A glutamate on a helix of the target, the putative peptidyl-tRNA hydrolase PTRHD1 from mosquitoes (Culicidae), is the most distinctive residue of this site, ringed by polar side chains from the binder. That binder is an antibody Fv with a heavy chain (HC) and a light chain (LC). Every structure here, like every gain, loss or tie, is a computational estimate rather than a measurement.

Target: MAAKLYMYIIVNGEIAKTWPKGALIAQCCHAVACTFHLYGSDSEYSEYFNDLDNMHKVVLEAPDATKLLGLGEALQQGDIKHKVWIEQPENIPTCIAVKPYRKEVVQKYVKKFKLLS

Starting design: VH: DVQLQESGPSLVKPSQTLSLTCSVTGDSITLYNWSWIRKFPGNRLEYMGYVNKDGGTYYNPSLKSRISITRDTSKNQYYLDLNSVTTEDTATYYCANMGQGYWGQGTLVTVSA VL: DIVLTQSPATLSVTPGNSVSLSCRASQSVSFRLHWYQQKSHESPRLLIKAAKVRESGIPSRFSGSGSGTDFTLSINSVETEDFGMYFCQQTQSLPFTFGGGTKLEIK

Computed backbone of the complex, before any changes:
């Protein structure tokens, strides 16, 4: 049995502390939906959706927008498909959703970030 | 510490293939994208392409079918081949892990008859 | 290809003064704009990534600002070690592209 696919979601820790829960959840939904729109034809998405009851996600927090943007660029340079959500009109980076991958593909980029609690 | 080092000939004749090696120490080339960039006389930089963690490649369309980037994971090396060179390919060639900010020292390759 | 236009081509400055370097993109690159320094006979050195994120070990006198198409690198109180070439680079879309550079030189 092949290793499972996960979507990593990394939230801006400052907004996680200060924004209403519904607003934070909406940001993650934006990023996830956009990631599927952009990369949904990739084979990992076909495999990820083969088991609709087990679409695993890991939600992490970056300390602030600076660390979040740094992660977004590292993912871009590493050809790790993702979406950085920038909330308008405030121009605030709120979260990143990463396309489904095997865990080890993404872990190197995110190992310093903790689970959102 | 990750270090990158370019090696290869400093002089290549027109119409020949320019072949360079990047030797990587301190990290595995199977975990990142590994790029080639060149700097022309007059300070113009050009992104040439990469080999990714899975062995897939990207090549700048400006180089068309002249470019090939390959790797040898057992030696932790990746390579540039640029076919059918002209004097316009004279440049300093860099290997780089751009996502991590590591660049080699660069190697000047002159294309001259 | 996304064209990055840097201005001015050359900046002459007396050490201690502050300067700003401009990079303009032909289309939006969002936050994916990076600044490099390159001194003679050296490889490029990443200063600022993602428009405003200073790399580890880069002095606080360097800062970046902007988003979309207009970006600025600021150097407060230029030091003699800061003279050299500065390049912007975008990673929004392939091929990644570089600006033509700004030469920072002693006045």
């Amino acid at each position: 049995m092949a290793a499972k696919l996960y979507m990593y979601i990394i939230v801006n820790g400052e907004i996680a502390k200060t924004w209403p829960k519904g607003a934070l959840i909406a940001q993650c939904c934006h990023a996830v939906a956009c990631t599927f729109h952009l990369y949904g034809s990739d084979s990992e998405y076909s495999e990820y959706f083969n088991d609709l009851d087990n679409m695993h996600k890991v939600v992490l927090e970056a300390p602030d927008a600076t660390k979040l943007l740094g992660l977004g660029e590292a993912l871009q340079q590493g050809d790790i498909k993702h979406k950085v959500w920038i909330e308008q009109p405030e121009n605030i980076p709120t979260c990143i959703a990463v396309k489904p991958y095997r865990k080890e593909v993404v872990q190197k980029y995110v190992k310093k970030f903790k689970l959102l609690s | 510490d990750v270090q990158l080092q370019e090696s290869g000939p400093s002089l290549v004749k027109p119409s020949q293939t320019l072949s360079l090696t990047c030797s990587v120490t301190g990290d595995s080339i199977t975990l990142y994208n590994w790029s080639w960039i060149r700097k022309f006389p007059g300070n113009r930089l050009e992104y040439m392409g990469y080999v990714n963690k899975d062995g897939g490649t990207y090549y700048n369309p400006s180089l068309k079918s002249r470019i090939s980037i390959t790797r040898d994971t057992s030696k932790n090396q990746y390579y540039l081949d640029l076919n059918s060179v002209t004097t316009e390919d004279t440049a300093t060639y860099y290997c780089a892990n751009m996502g991590q900010g590591y660049w080699g020292q660069g190697t000047l390759v002159t294309v001259s008859a | 290809d996304i064209v990055l236009t840097q201005s001015p081509a050359t900046l002459s400055v007396t050490p201690g003064n502050s300067v700003s370097l401009s990079c303009r993109a032909s289309q939006s690159v969002s936050f994916r704009l990076h600044w490099y320094q390159q001194k003679s006979h050296e490889s490029p050195r990443l200063l600022i990534k993602a428009a405003k994120v200073r790399e580890s070990g880069i002095p606080s006198r360097f800062s970046g600002s902007g988003s979309g198409t207009d970006f600025t690198l600021s150097i407060n109180s230029v030091e003699t070690e800061d003279f050299g070439m500065y390049f912007c680079q975008q990673t929004q879309s392939l091929p990644f592209t570089f600006g033509g550079g700004t030469k920072l030189e002693i006045k």

Numbering is sequential along each chain and follows no antibody scheme. Binder residues carry HC or LC; those without a prefix, like that glutamate, Glu73, belong to the target. Each trial modifies the baseline, the best design so far, and is judged against it.

## Trial 1: LC F31W

LC Phe31, in CDR-L1, rests against a hydrophobic patch formed by Leu69, Val84 and Ile86. Is the F31W variant predicted to bind less well than the baseline?

Yes, less well, and the change is dropped. The variant has no reliable pose, but the larger indole may fit this patch poorly.

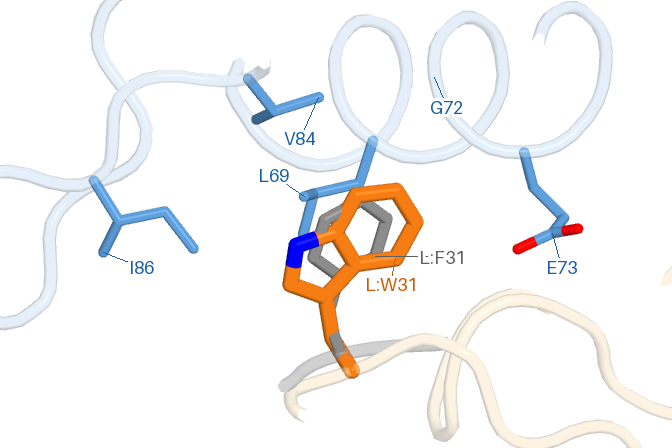
LC F31W near Leu69, Val84 and Ile86, with the old side chain gray, the new one orange and target residues blue. Each close-up shows one of several predicted models, with close polar atoms joined by dashes; the description keeps to bonds found in a majority of the models.

## Trial 2: LC R32Y

LC Arg32, in CDR-L1, forms a salt bridge with Glu73, hydrogen-bonds to His82 and the Gly72 backbone, and lies against Gln76. What word describes the predicted effect of R32Y on binding?

Decline, and a large one, so arginine stays. Tyrosine cannot be placed with confidence, though it presumably misses the charge pairing with Glu73.

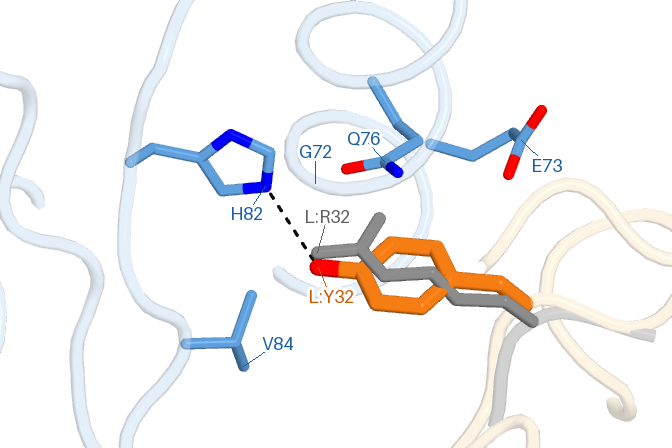
LC R32Y among Gly72, Glu73, Gln76 and His82.

## Trial 3: HC N33R

HC Asn33, in CDR-H1, hydrogen-bonds to the Gln77 backbone and touches Gly78. Is N33R expected to give the target a stronger partner?

No, a weaker one, which is set aside. Its contacts are uncertain; a long, charged side chain may be awkward so close to the target's backbone.

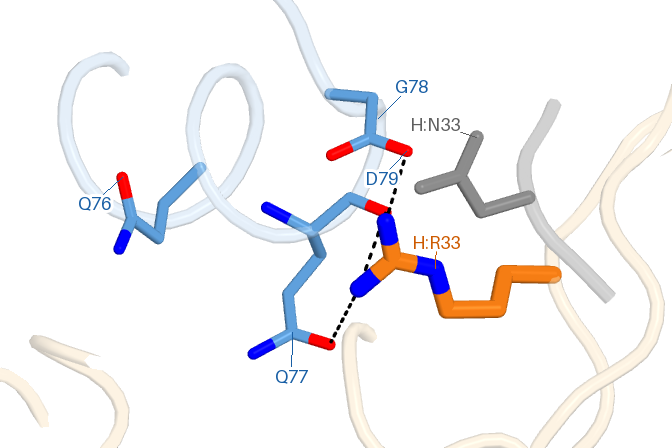
HC N33R beside Gln77, Gly78 and Asp79.

## Trial 4: HC L31R

HC Leu31, in CDR-H1, only grazes Lys108. Does L31R disrupt the modelled association?

No, association is essentially unaffected, and the baseline stands. Arginine also just brushes Lys108, perhaps too loosely for the like charges to cost much.

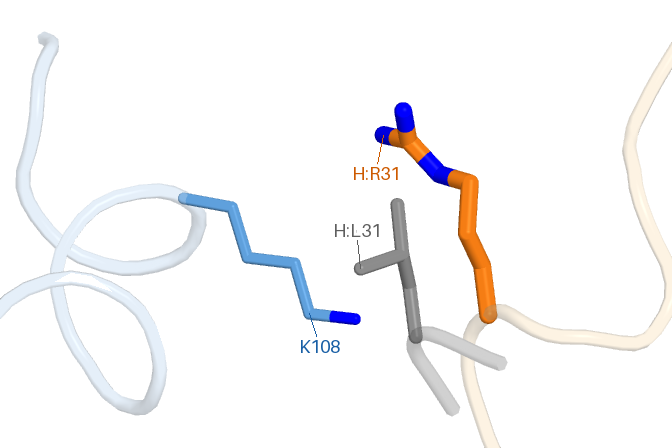
HC L31R next to Lys108.

## Trial 5: LC T91I

LC Thr91, in CDR-L3, hydrogen-bonds to Glu73, makes a backbone hydrogen bond to Gln76 and leans on Gln77. Is the prediction for T91I better, worse or a tie?

Worse, so threonine remains. No dependable structure emerges, but isoleucine lacks the hydroxyl that probably suits the carboxylate of Glu73.

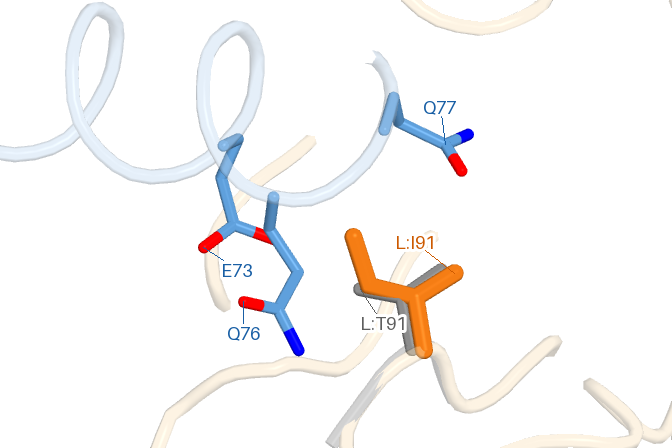
LC T91I with Glu73, Gln76 and Gln77.

## Trial 6: LC R32M

Flexible, uncharged methionine replaces LC Arg32, the partner of Gly72, Glu73, Gln76 and His82. How does R32M affect computed affinity?

It decreases sharply, and the change is discarded. The pose is unresolved, but the result suggests that length cannot substitute for arginine's charge and hydrogen-bond donors.

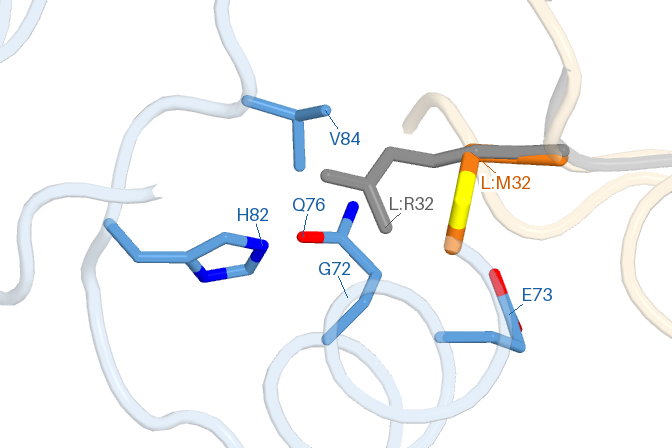
LC R32M, laid onto the earlier design's pose, near Glu73, Gln76 and His82.

## Trial 7: LC A50W

LC Ala50, in CDR-L2, sits against Leu69. Is the A50W variant predicted to bind less well than the baseline?

Yes, less well, so alanine is retained. Without a trustworthy pose, crowding against the target's helix is only a plausible explanation.

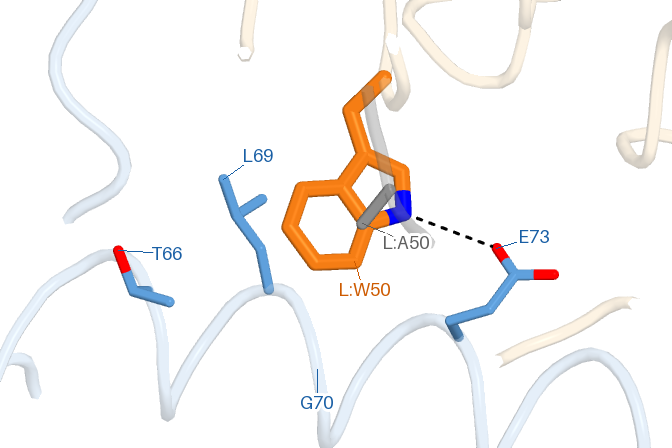
LC A50W alongside Thr66, Leu69, Gly70 and Glu73.

## Trial 8: LC A50L

Branched, hydrophobic leucine now takes the place of LC Ala50 and its contact with Leu69. What word sums up the predicted binding consequence of A50L?

Decline, a steep one, and alanine again stays. This pose is also uncertain. The position seems short of room, although size alone does not explain why leucine fares worse than tryptophan.

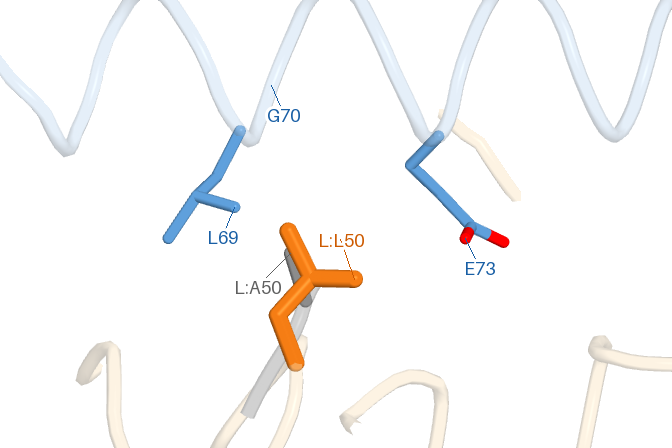
LC A50L beside Leu69, Gly70 and Glu73.

## Trial 9: LC R32T

Small, polar threonine replaces LC Arg32, which pairs with Glu73 and reaches Gly72, Gln76 and His82. Is R32T expected to make a stronger partner for the target?

No, a much weaker one, leaving the baseline unchanged. The new contacts cannot be assigned, but threonine is neutral and probably too short to span these residues.

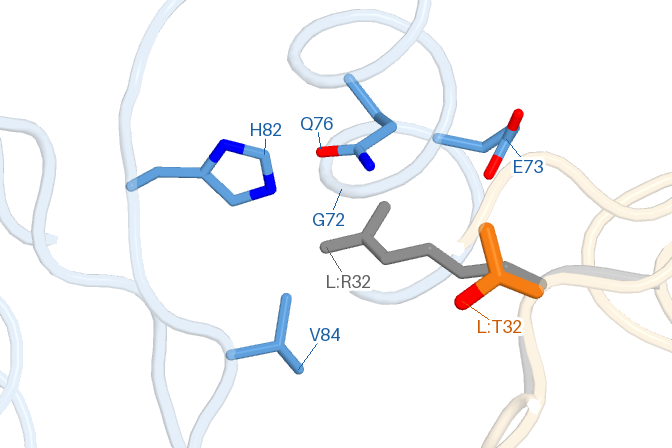
LC R32T, superimposed on the earlier design's pose, with Gly72, Glu73, Gln76 and His82.

## Trial 10: HC N33L

HC Asn33 meets Gly78 and hydrogen-bonds to the Gln77 backbone; leucine is similar in shape but nonpolar. Does N33L disrupt the modelled association?

No, association is promoted, and N33L enters the baseline. HC Leu33 lies along Gln77, Gly78 and Asp79, while HC Asn52 in CDR-H2 gains a hydrogen bond to Asp79. A close fit apparently outweighs the lost backbone bond, and compact leucine may achieve it where arginine cannot.

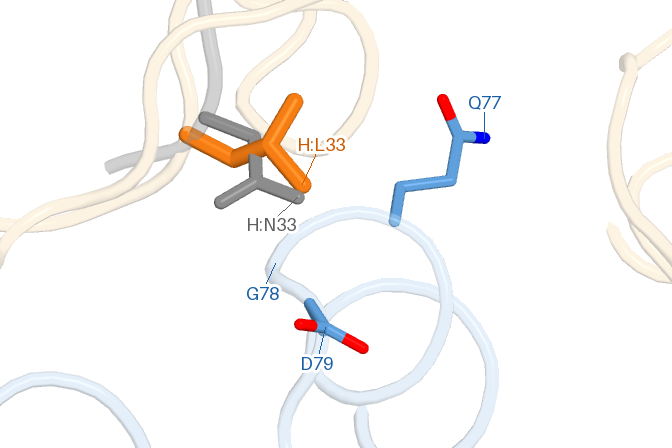
HC N33L with Gln77, Gly78 and Asp79.

## Trial 11: HC G99K

HC Gly99, in CDR-H3, hydrogen-bonds through its backbone to Gln77. Does G99K come out better, worse or tied in the prediction?

Far worse, so glycine is kept. No clear binding arrangement is found. A long side chain may collide with its surroundings or distort the loop that supplies the bond.

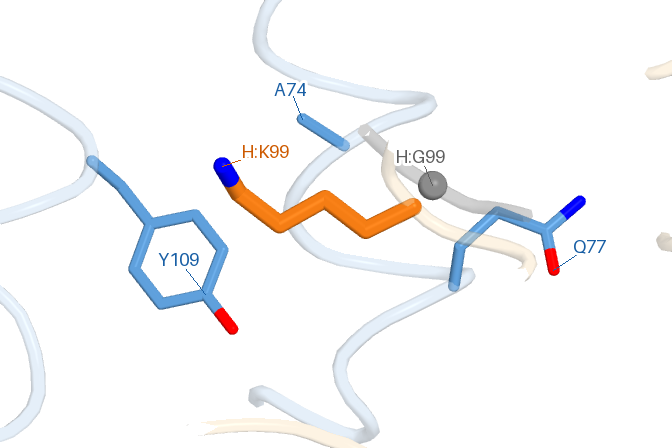
HC G99K near Ala74, Gln77 and Tyr109.

## Trial 12: HC L31D

In the current baseline, HC Leu31 rests against Lys108. What does L31D do to computed affinity?

It increases, and the change is carried forward. HC Asp31 keeps the contact and adds a salt bridge to Lys108. Charge complementarity is the likely reason, consistent with arginine bringing no gain here.

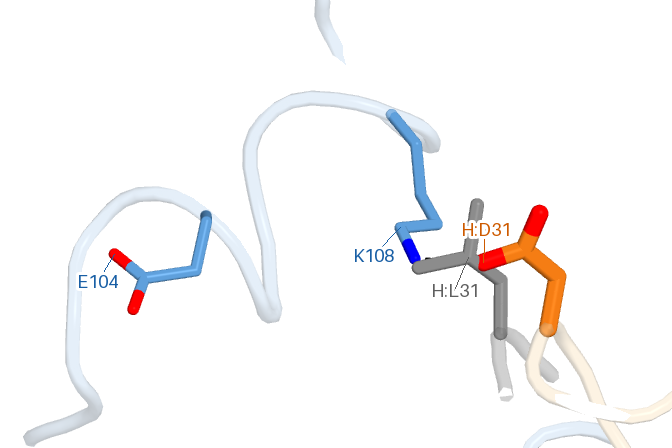
HC L31D with Glu104 and Lys108.

## Trial 13: HC K53Y and LC K52I

HC Lys53, in CDR-H2, skims Gly78, Asp79, Ile80 and Val105, while LC Lys52, in CDR-L2, has no lasting contact with the target. Is a variant with both HC K53Y and LC K52I predicted to bind less well?

No, it is predicted to bind better, and both changes join the baseline. HC Tyr53 settles against Ile80 and Val105, and LC Ile52 against Leu69. LC Phe31 trades its Val84 contact for Asn91, which also gains a hydrogen bond with the framework residue LC Ser67. Covering more hydrophobic surface probably helps, but neither change is tested alone, so neither can take the credit.

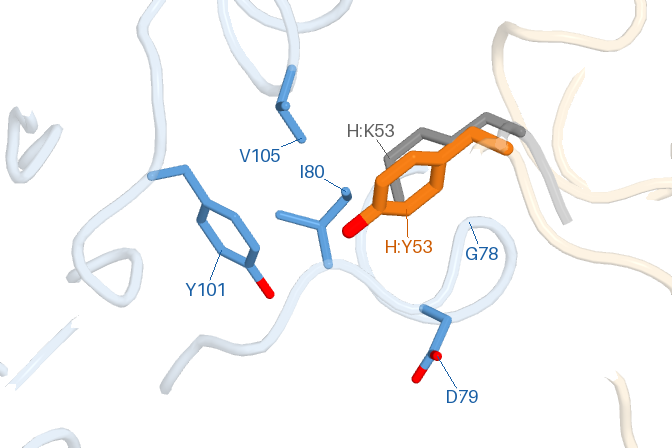
HC K53Y among Asp79, Ile80, Tyr101 and Val105.

## Trial 14: HC Y32W

HC Tyr32, in CDR-H1, lies against Lys108 and Tyr109. What is the predicted binding consequence of Y32W?

None to speak of, so tyrosine stays. Tryptophan touches the same residues, suggesting that either ring serves. Elsewhere, LC Phe31 returns from Asn91 to Val84, and LC Ser67 loses its bond to Asn91.

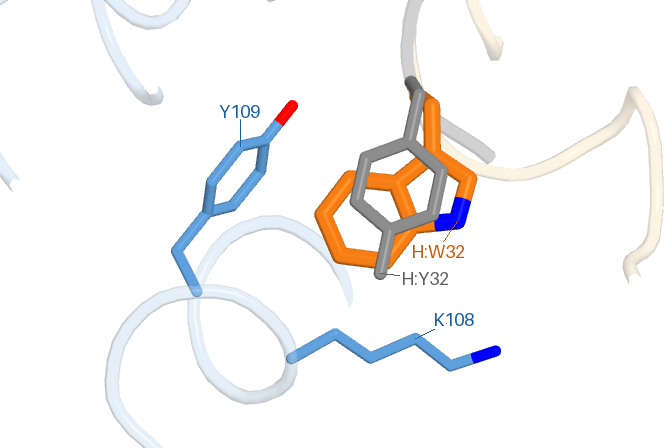
HC Y32W beside Lys108 and Tyr109.

## Trial 15: LC R32Y

In this baseline, LC Arg32 still engages Gly72, Glu73, Gln76 and His82. Is R32Y now expected to give the target a stronger partner?

No, a weaker one, and arginine remains. Tyrosine touches Glu73 and Gln76 and hydrogen-bonds to His82, but the salt bridge and the Gly72 bond disappear, which probably contributes to the decline. Elsewhere, HC Asn52 loses its bond to Asp79, HC Tyr53 its contact with Ile80, and LC Phe31 its contact with Asn91.

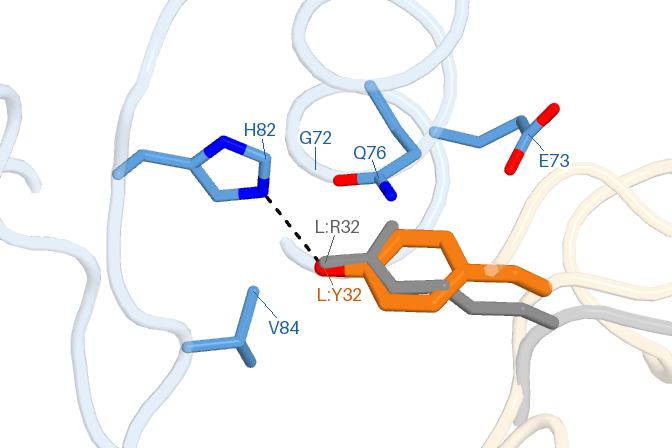
LC R32Y with Gly72, Glu73, Gln76 and His82.

## What the target wants

The best design combines HC L31D, HC N33L, HC K53Y and LC K52I. It is predicted to bind far better than the start, with a confidently modelled interface.

Final design: VH: DVQLQESGPSLVKPSQTLSLTCSVTGDSITDYLWSWIRKFPGNRLEYMGYVNYDGGTYYNPSLKSRISITRDTSKNQYYLDLNSVTTEDTATYYCANMGQGYWGQGTLVTVSA VL: DIVLTQSPATLSVTPGNSVSLSCRASQSVSFRLHWYQQKSHESPRLLIKAAIVRESGIPSRFSGSGSGTDFTLSINSVETEDFGMYFCQQTQSLPFTFGGGTKLEIK

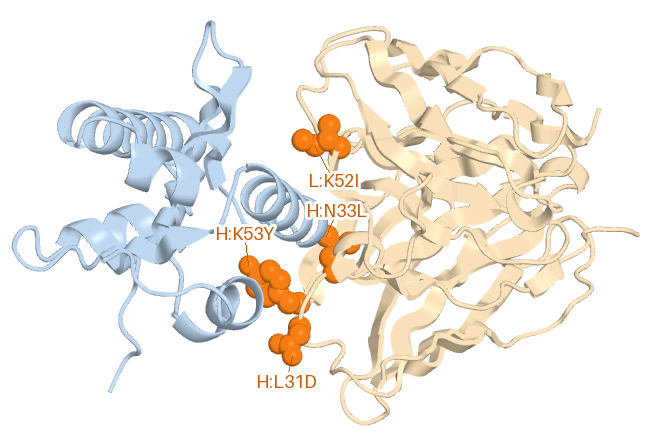
The whole final complex, with the target pale blue, the binder pale orange and side chains that differ from the start as orange spheres.

The predictions favor a polar network around Glu73 and Gln76: above all arginine at LC 32, along with threonine at LC 91. LC His34 and LC Gln92 also bond there, though neither is tested. Around the Leu69 patch, they favor phenylalanine at LC 31 and a small alanine at LC 50.

On the heavy chain, they favor an acidic residue at HC 31 facing Lys108, leucine at HC 33 along Gln77 to Asp79, and glycine at HC 99, while tyrosine and tryptophan do about equally well at HC 32. Tyrosine at HC 53 and isoleucine at LC 52, both meeting hydrophobic surface, are supported as a pair. The predictions argue against removing Glu73's charged or hydroxyl partners, enlarging LC 31, LC 50 or HC 99, and placing arginine at HC 33.